# Mutations in a minibinder against a Rap1a immunity protein domain

The target was a Rap1a immunity protein domain-containing protein from an unclassified Mesorhizobium.

Target sequence: MKYIIAVAVVLVSSQASKAAEGTQLLGACRELVGGLHSNNQTKDGINVPNTFTSGLCMGSMEMLQALSQLRFQGESRPALALCVPTEVRTTQYARIVVKYLDAHPEELHQDGSYLAYMALNSAFPCKEAQSAK

Starting binder sequence: MDEEIKKAIEEAKKAFERAMKFIEKAKKEVKDLGLDEAEDLLEDLKKELKELLDSLSVENIFKRIGYFKAKGKLNLIKLILKELKKKKKKKKKK

All structures and outcomes below are a model's predictions, not laboratory measurements.

## Step 1: Asp36Glu and Gly72Thr

These mutations sharply reduced predicted binding relative to the starting design, which remained the baseline. Binder loop residue 36 kept its backbone hydrogen bond to target Arg71 and gained a bond to Gly74. In binder helix 3, Gly72 had grazed target Leu56, Gly59 and Ser60, whereas threonine made no steady contact and the binder shifted. A branched side chain may not have fitted so close to the target helix.

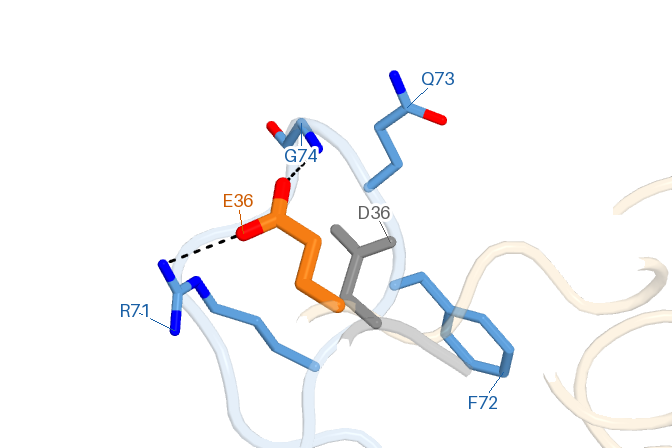
Asp36Glu near target Arg71, Gln73 and Gly74, with the old side chain gray, the new one orange and target residues blue. Throughout, dashed lines are the polar contacts of just the one model drawn; the description keeps to bonds found in a majority of the models.

## Step 2: Ala8Trp, Asp36Tyr, Leu41Met and Tyr67Ile

This variant was a much poorer predicted binder. In binder helix 2, Met41 covered target Met63, Ala66 and Leu67 as leucine had. Binder Tyr36 retained the backbone bond to target Arg71, and Trp8 reached target Ile5. Binder residues 67 and 35 lost target Leu11 and Leu70, respectively, but these modest changes did not clearly explain the decline.

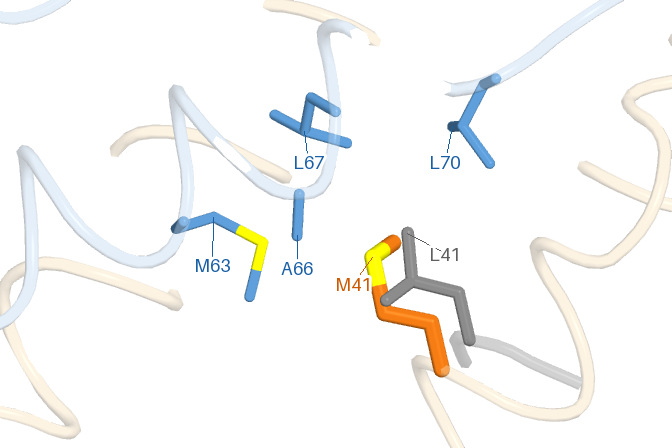
Leu41Met beside target Met63, Ala66, Leu67 and Leu70.

## Step 3: Leu76Asn and Leu84Met

The modelled interface deteriorated severely, leaving no reliable binding arrangement. Both leucines lay in binder helix 3, with Leu76 against target Ser60, Met63, Leu64, Leu67 and Ser113, and Leu84 against target Leu80. Burying a polar amide in the largely nonpolar site around residue 76 was the likelier cause.

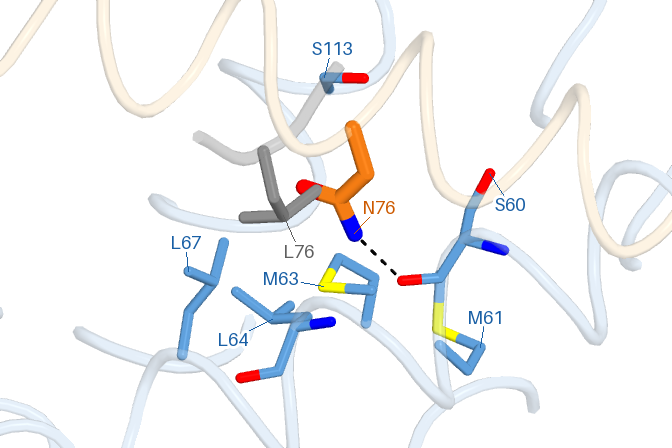
Leu76Asn among target Ser60, Met63, Leu64, Leu67 and Ser113.

## Step 4: Leu35Gly, Leu45Phe, Leu74Ala and Leu76Asp

Predicted binding fell steeply, and the binder could not be placed with confidence. Aspartate introduced a charge at the same nonpolar site, while glycine removed the binder loop side chain that had rested on target Leu70 and Phe72. Either could have been costly. Binder Leu45 and Leu74 had made little or no contact.

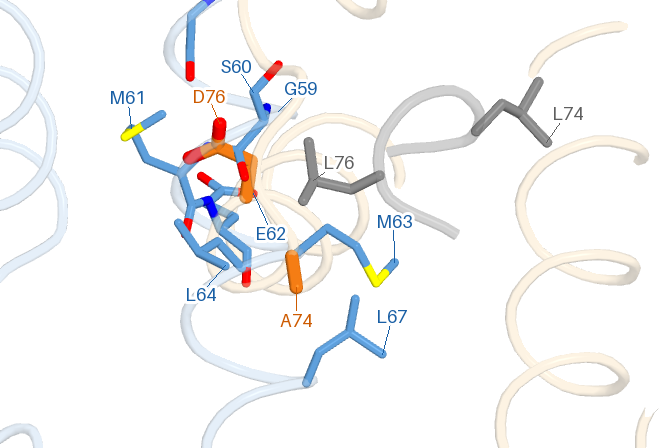
Leu76Asp and Leu74Ala, overlaid on the baseline pose, near target Ser60, Met63, Leu64 and Leu67.

## Step 5: Ile61Trp and Lys73Gln

This pair was expected to reduce affinity greatly, and no dependable complex emerged. Binder Lys73, in helix 3, had lain across target Gly59 and Met63 and formed a salt bridge with Glu62, which neutral glutamine cannot do. Tryptophan also added bulk where binder loop residue Ile61 had met target Ile4.

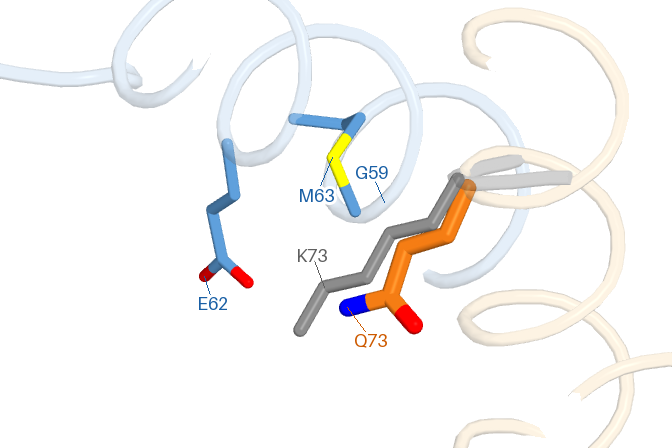
Lys73Gln facing target Gly59, Glu62 and Met63.

## Step 6: Arg18Ser, Leu33Gly, Glu37Phe and Lys73Met

The result was a far poorer predicted binder with an uncertain placement. Methionine resembles lysine in length but lacks the charge to pair with target Glu62. The other mutated binder residues had been at most peripheral, which pointed to residue 73, although glycine at 33 might also have loosened the end of helix 1.

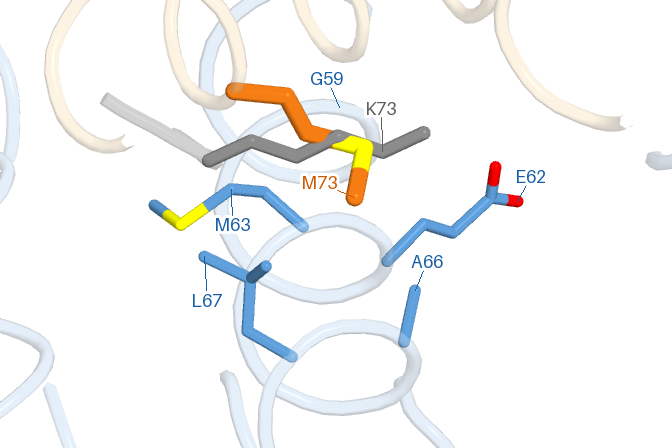
Lys73Met near target Gly59, Glu62 and Met63.

## Step 7: Glu11Lys, Ala15Glu, Leu35His and Tyr67His

Together these were expected to hurt binding badly, and the model found no convincing pose. Binder Leu35 had contacted target Leu70 and Phe72, and binder Tyr67 had contacted target Leu11. The more polar histidine probably suited these hydrophobic partners less well. Binder residues 11 and 15, in helix 1, had had no steady partners.

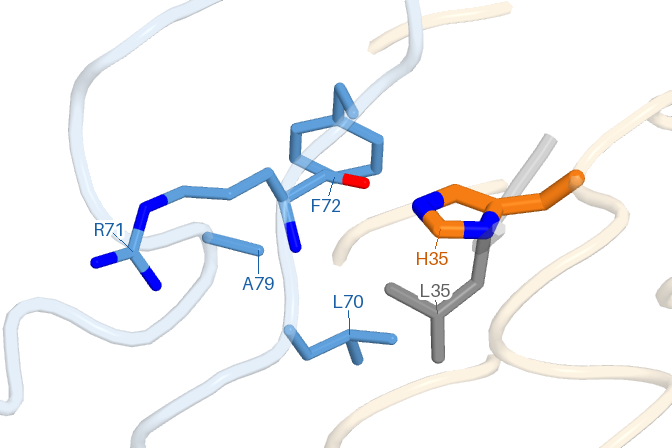
Leu35His beside target Leu70, Arg71 and Phe72.

## Step 8: Phe68Tyr, Lys69Ala, Leu74Phe and Lys78Glu

Predicted binding was strongly reduced, with no well-defined complex. In binder helix 3, Lys69 had run along target Gly55, Met58 and Gly59 and supplied another salt bridge to Glu62. Alanine offered neither the reach nor the charge, a plausible cause. Binder Phe68, against target Val7, Thr51, Phe52 and Gly55, gained only a hydroxyl, and residues 74 and 78 had been outside the interface.

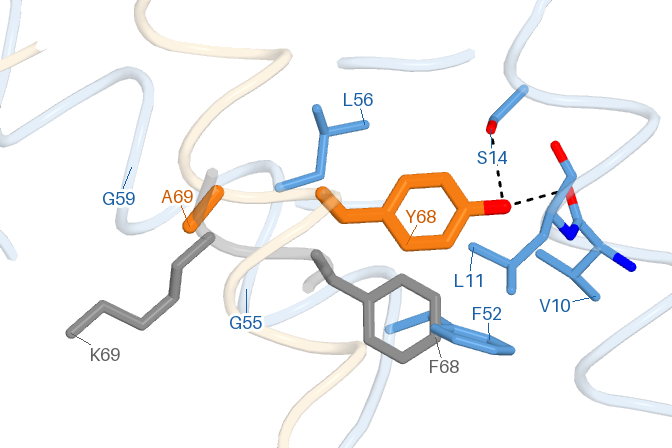
Phe68Tyr and Lys69Ala near target Phe52, Gly55, Leu56 and Gly59.

## Step 9: Glu37Asp, Leu41Asn, Phe62Gln and Leu79Val

The modelled interface deteriorated markedly and the pose became unreliable. Polar amides replaced binder Leu41, which had covered target Met63, Ala66 and Leu67, and binder Phe62, which had touched target Ile4. Valine shortened the binder side chain facing target Ser113 and Tyr114. Lost hydrophobic packing was a reasonable explanation, though no single mutation could be blamed.

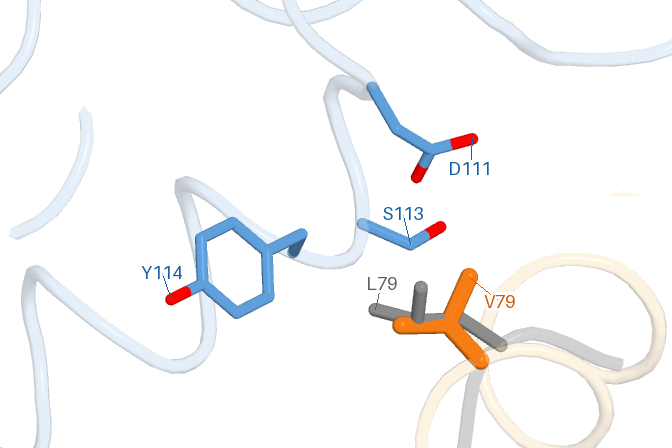
Leu79Val near target Asp111, Ser113 and Tyr114.

## Step 10: Lys69Glu and Gly72Ala

A large loss of affinity was predicted for this pair, which yielded no trustworthy pose. Reversing the charge of binder residue 69 probably turned attraction to target Glu62 into repulsion. Alanine at binder residue 72 also added a methyl group where space beside the target helix appeared limited.

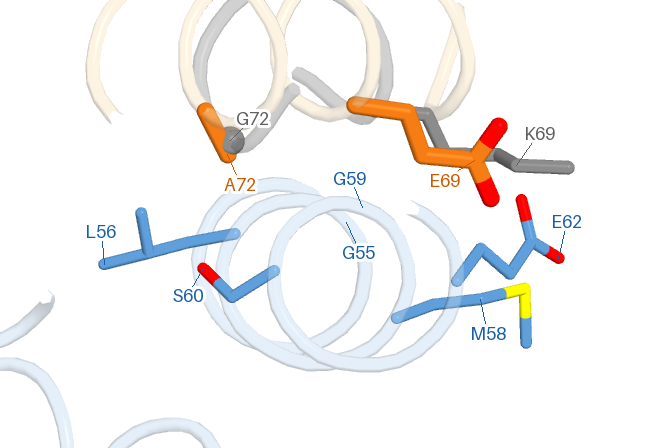
Lys69Glu and Gly72Ala opposite target Gly55, Gly59, Ser60 and Glu62.

## Step 11: Gly34Glu and Phe68Glu

Predicted binding improved, and this variant became the baseline. Binder loop residue 34 kept its backbone hydrogen bond to target Gln73. Binder Glu68 still lay against target Phe52 and Gly55 but gave up Val7 and Thr51, and binder Ile5 lost its contact. The contacts did not explain the gain, but an aromatic ring at 68 appeared dispensable.

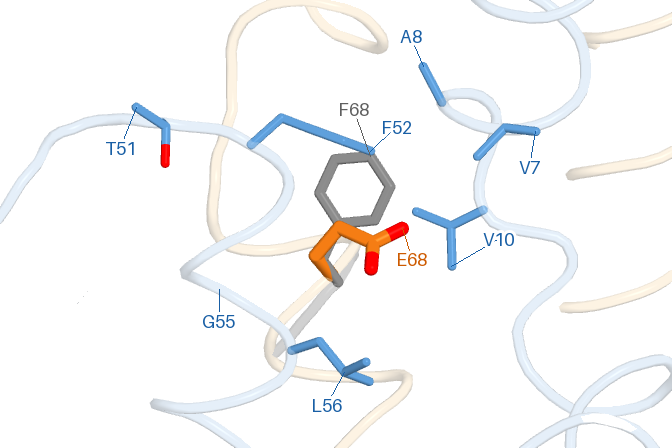
Phe68Glu near target Val7, Thr51, Phe52 and Gly55.

## Step 12: Lys73Arg and Asn75Tyr

Against the new baseline, this was a much poorer predicted binder, without a credible pose. Arginine preserved the charge of binder Lys73, but its broader tip may have fitted poorly among target Gly59, Glu62 and Met63. Alternatively, tyrosine may have crowded the site where binder Asn75 had brushed target Ala16, Ala20, Leu56 and Ser113.

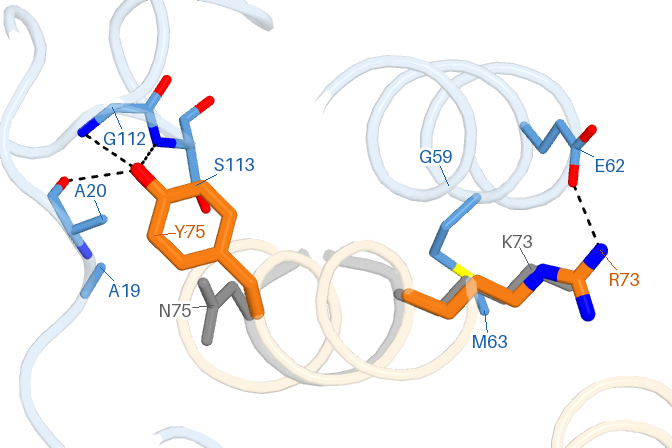
Asn75Tyr and Lys73Arg near target Ala20, Glu62, Met63 and Ser113.

## Step 13: Glu4Asp, Gly72Thr, Lys73Asn and Ile80Arg

These mutations were expected to hurt substantially, and the binder's position became uncertain. Three affected the contact face of binder helix 3. They added bulk at 72, removed a salt-bridge partner of target Glu62, and put a charge where Ile80 had met target Leu67 and Leu80. Any of the three might have sufficed.

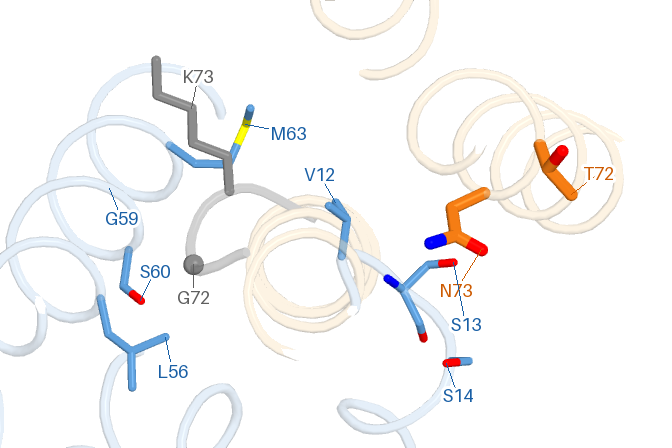
Lys73Asn and Gly72Thr, overlaid on the baseline pose, near target Leu56, Gly59, Ser60 and Met63.

## Step 14: Asp36Glu, Ala38Gly, Leu79Thr and Leu84Phe

The modelled interface improved, and all four mutations were carried forward. In binder helix 3, Thr79 kept target Ser113 and Tyr114 and added a hydrogen bond to Asp111, which leucine's side chain cannot form. Binder Leu84 had only grazed the target in the baseline, whereas Phe84 lay against target Leu67, Leu70, Ala79 and Leu80. Binder Ile80 and Glu83 also reached target Tyr117, although some leucine contacts elsewhere were lost.

The new hydrogen bond and fuller hydrophobic coverage probably contributed, since binder residues 36 and 38 kept their previous contacts. The presence of Asp36Glu here also cast suspicion on Gly72Thr in step 1.

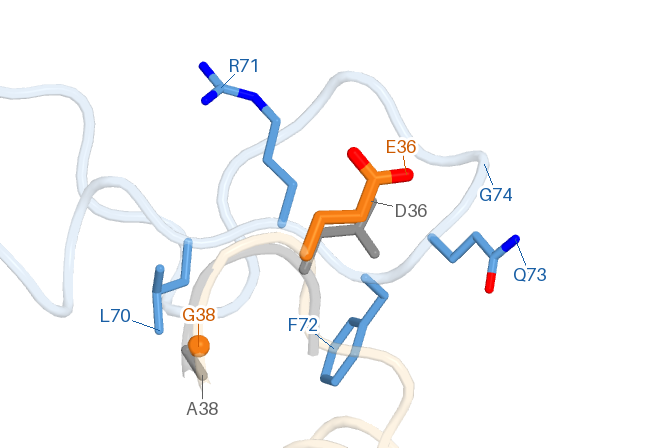
Asp36Glu and Ala38Gly beside target Leu70, Arg71 and Gln73.

## Step 15: Leu33Ile and Lys87Glu

Predicted binding dropped sharply, and no clear pose remained. Binder Lys87, in helix 3, had rested on target Phe72 and Leu80, which the shorter, acidic glutamate may have covered less well. Binder Leu33 had only skimmed target Phe72, so its contacts offered little explanation, although a beta-branched residue can disturb a helix.

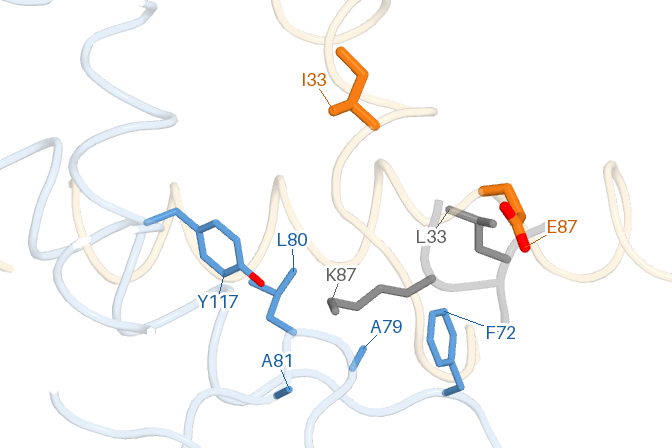
Lys87Glu and Leu33Ile, overlaid on the baseline pose, near target Phe72, Ala79 and Leu80.

## Step 16: Ala12Pro, Ala19Leu, Glu68Phe and Lys87Glu

This set was expected to reduce affinity. Binder Phe68 added target Leu56 to its Gly55 contact, and binder Leu19 reached target Val12, but Glu87 kept target Phe72 while losing Leu80. Proline may also have strained binder helix 1. Because a pose survived here, Lys87Glu alone seemed insufficient to explain the collapse in step 15.

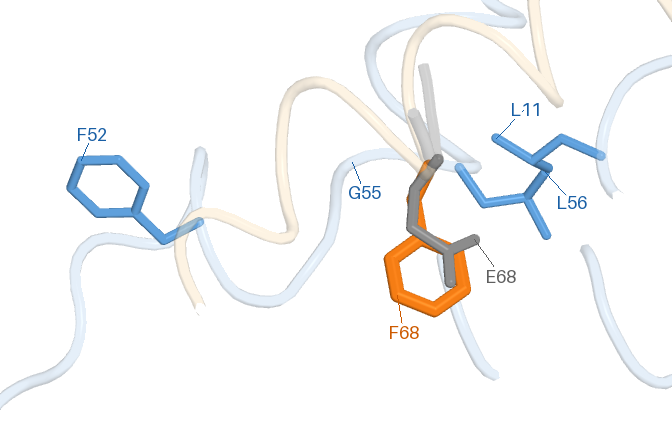
Glu68Phe near target Phe52, Gly55 and Leu56.

## Step 17: Arg18Leu, Ile61Trp, Gly72Pro and Lys87Arg

The modelled interface deteriorated drastically, with no confident placement. Proline at 72 could have both kinked binder helix 3 and crowded target Leu56, Gly59 and Ser60, making it the leading suspect. Binder Arg18 and Ile61 had made only glancing contacts, and arginine kept the charge at 87, beside target Phe72 and Leu80.

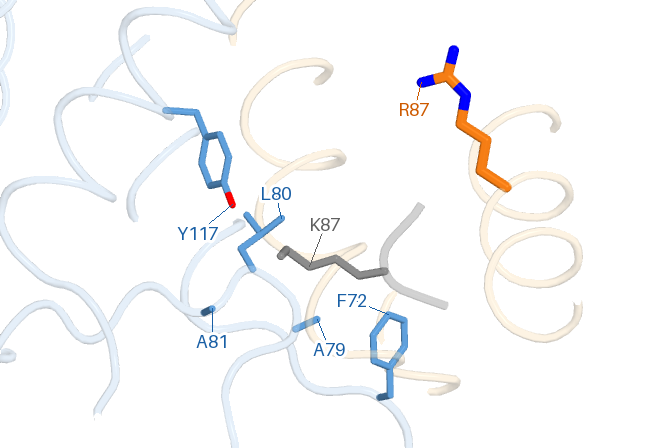
Lys87Arg, overlaid on the baseline pose, near target Phe72, Leu80 and Tyr117.

## Step 18: Glu36Ala and Arg64Leu

The pair gave a far poorer predicted binder that lacked a reliable pose. Binder Glu36 had bonded to target Arg71 through its backbone and leaned on Gln73, while binder Arg64 had touched target Val7. Alanine could in principle keep that bond and leucine should suit valine, so the contacts left the large loss unexplained.

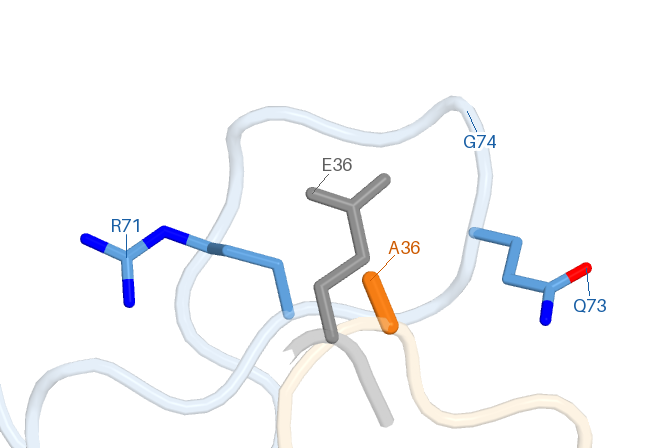
Glu36Ala beside target Arg71, Gln73 and Gly74.

## Step 19: Leu41Ile, Leu45Phe, Lys63Asp and Leu76Met

These mutations were expected to enhance affinity and were retained. In binder helix 2, Phe45 settled onto target Met63, which leucine had scarcely reached, while Ile41 kept target Ala66 and Leu70 but lost Leu67. Binder Met76 preserved the contacts with target Ser60, Met63, Leu64 and Ser113, consistent with a site that favors nonpolar side chains. Binder residue 63 stayed clear of the target, and binder Asn75 lost a hydrogen bond to target Ser113. Better coverage of target Met63 was a plausible source of the gain, though no mutation was isolated.

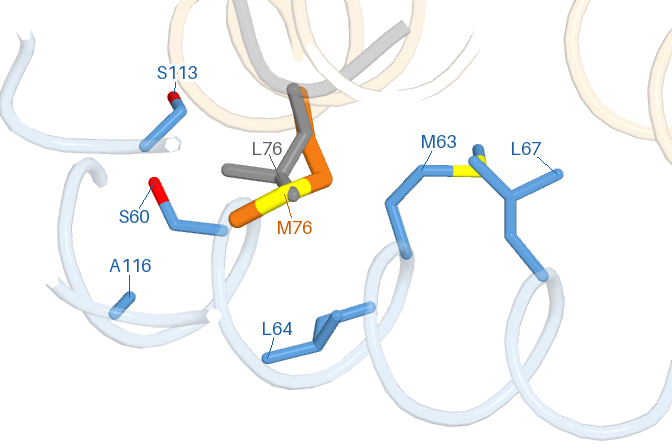
Leu76Met among target Ser60, Met63, Leu64 and Ser113.

## The resulting design and the target's preferences

The best design combined the mutations of steps 11, 14 and 19. It was a far better predicted binder than the start, with a confidently modelled interface.

Final binder sequence: MDEEIKKAIEEAKKAFERAMKFIEKAKKEVKDLELEEGEDILEDFKKELKELLDSLSVENIFDRIGYEKAKGKLNMIKTILKEFKKKKKKKKKK

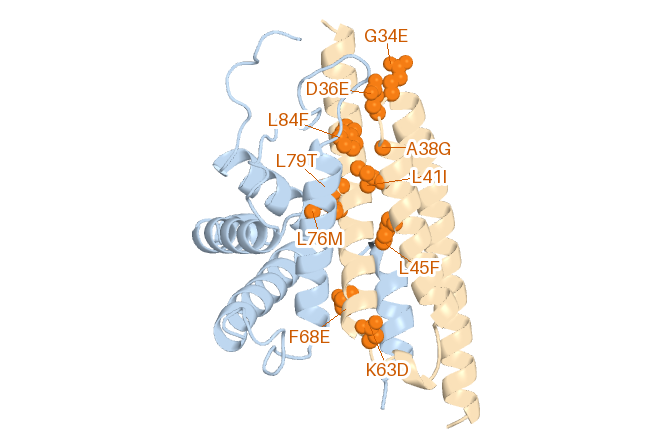
The final complex, with the target pale blue, the binder pale orange and the side chains that differ from the start as orange spheres.

Because mutations always came in groups, the preferences at individual positions were inferred. The predictions favored hydrophobic coverage of target Met63, Leu64, Ala66, Leu67, Leu70, Phe72 and Leu80. The binder supplied it through leucine at 35, isoleucine or leucine at 41, methionine or leucine at 76, isoleucine at 77 and 80, and phenylalanine at 45 and 84.

Among polar contacts, the predictions favored binder lysines at 69 and 73 paired with target Glu62, and threonine at 79 bonded to target Asp111. Binder loop residues 34 and 36 held target Gln73 and Arg71 through backbone hydrogen bonds. Binder Lys87 lay on target Phe72 and Leu80, and position 68 tolerated glutamate.

The predictions disfavored variants with polar or charged residues at binder positions 35, 41, 76 or 80, any tested replacement of Lys69 or Lys73, even arginine at 73, and anything larger than glycine at 72, where the binder ran close to the target helix.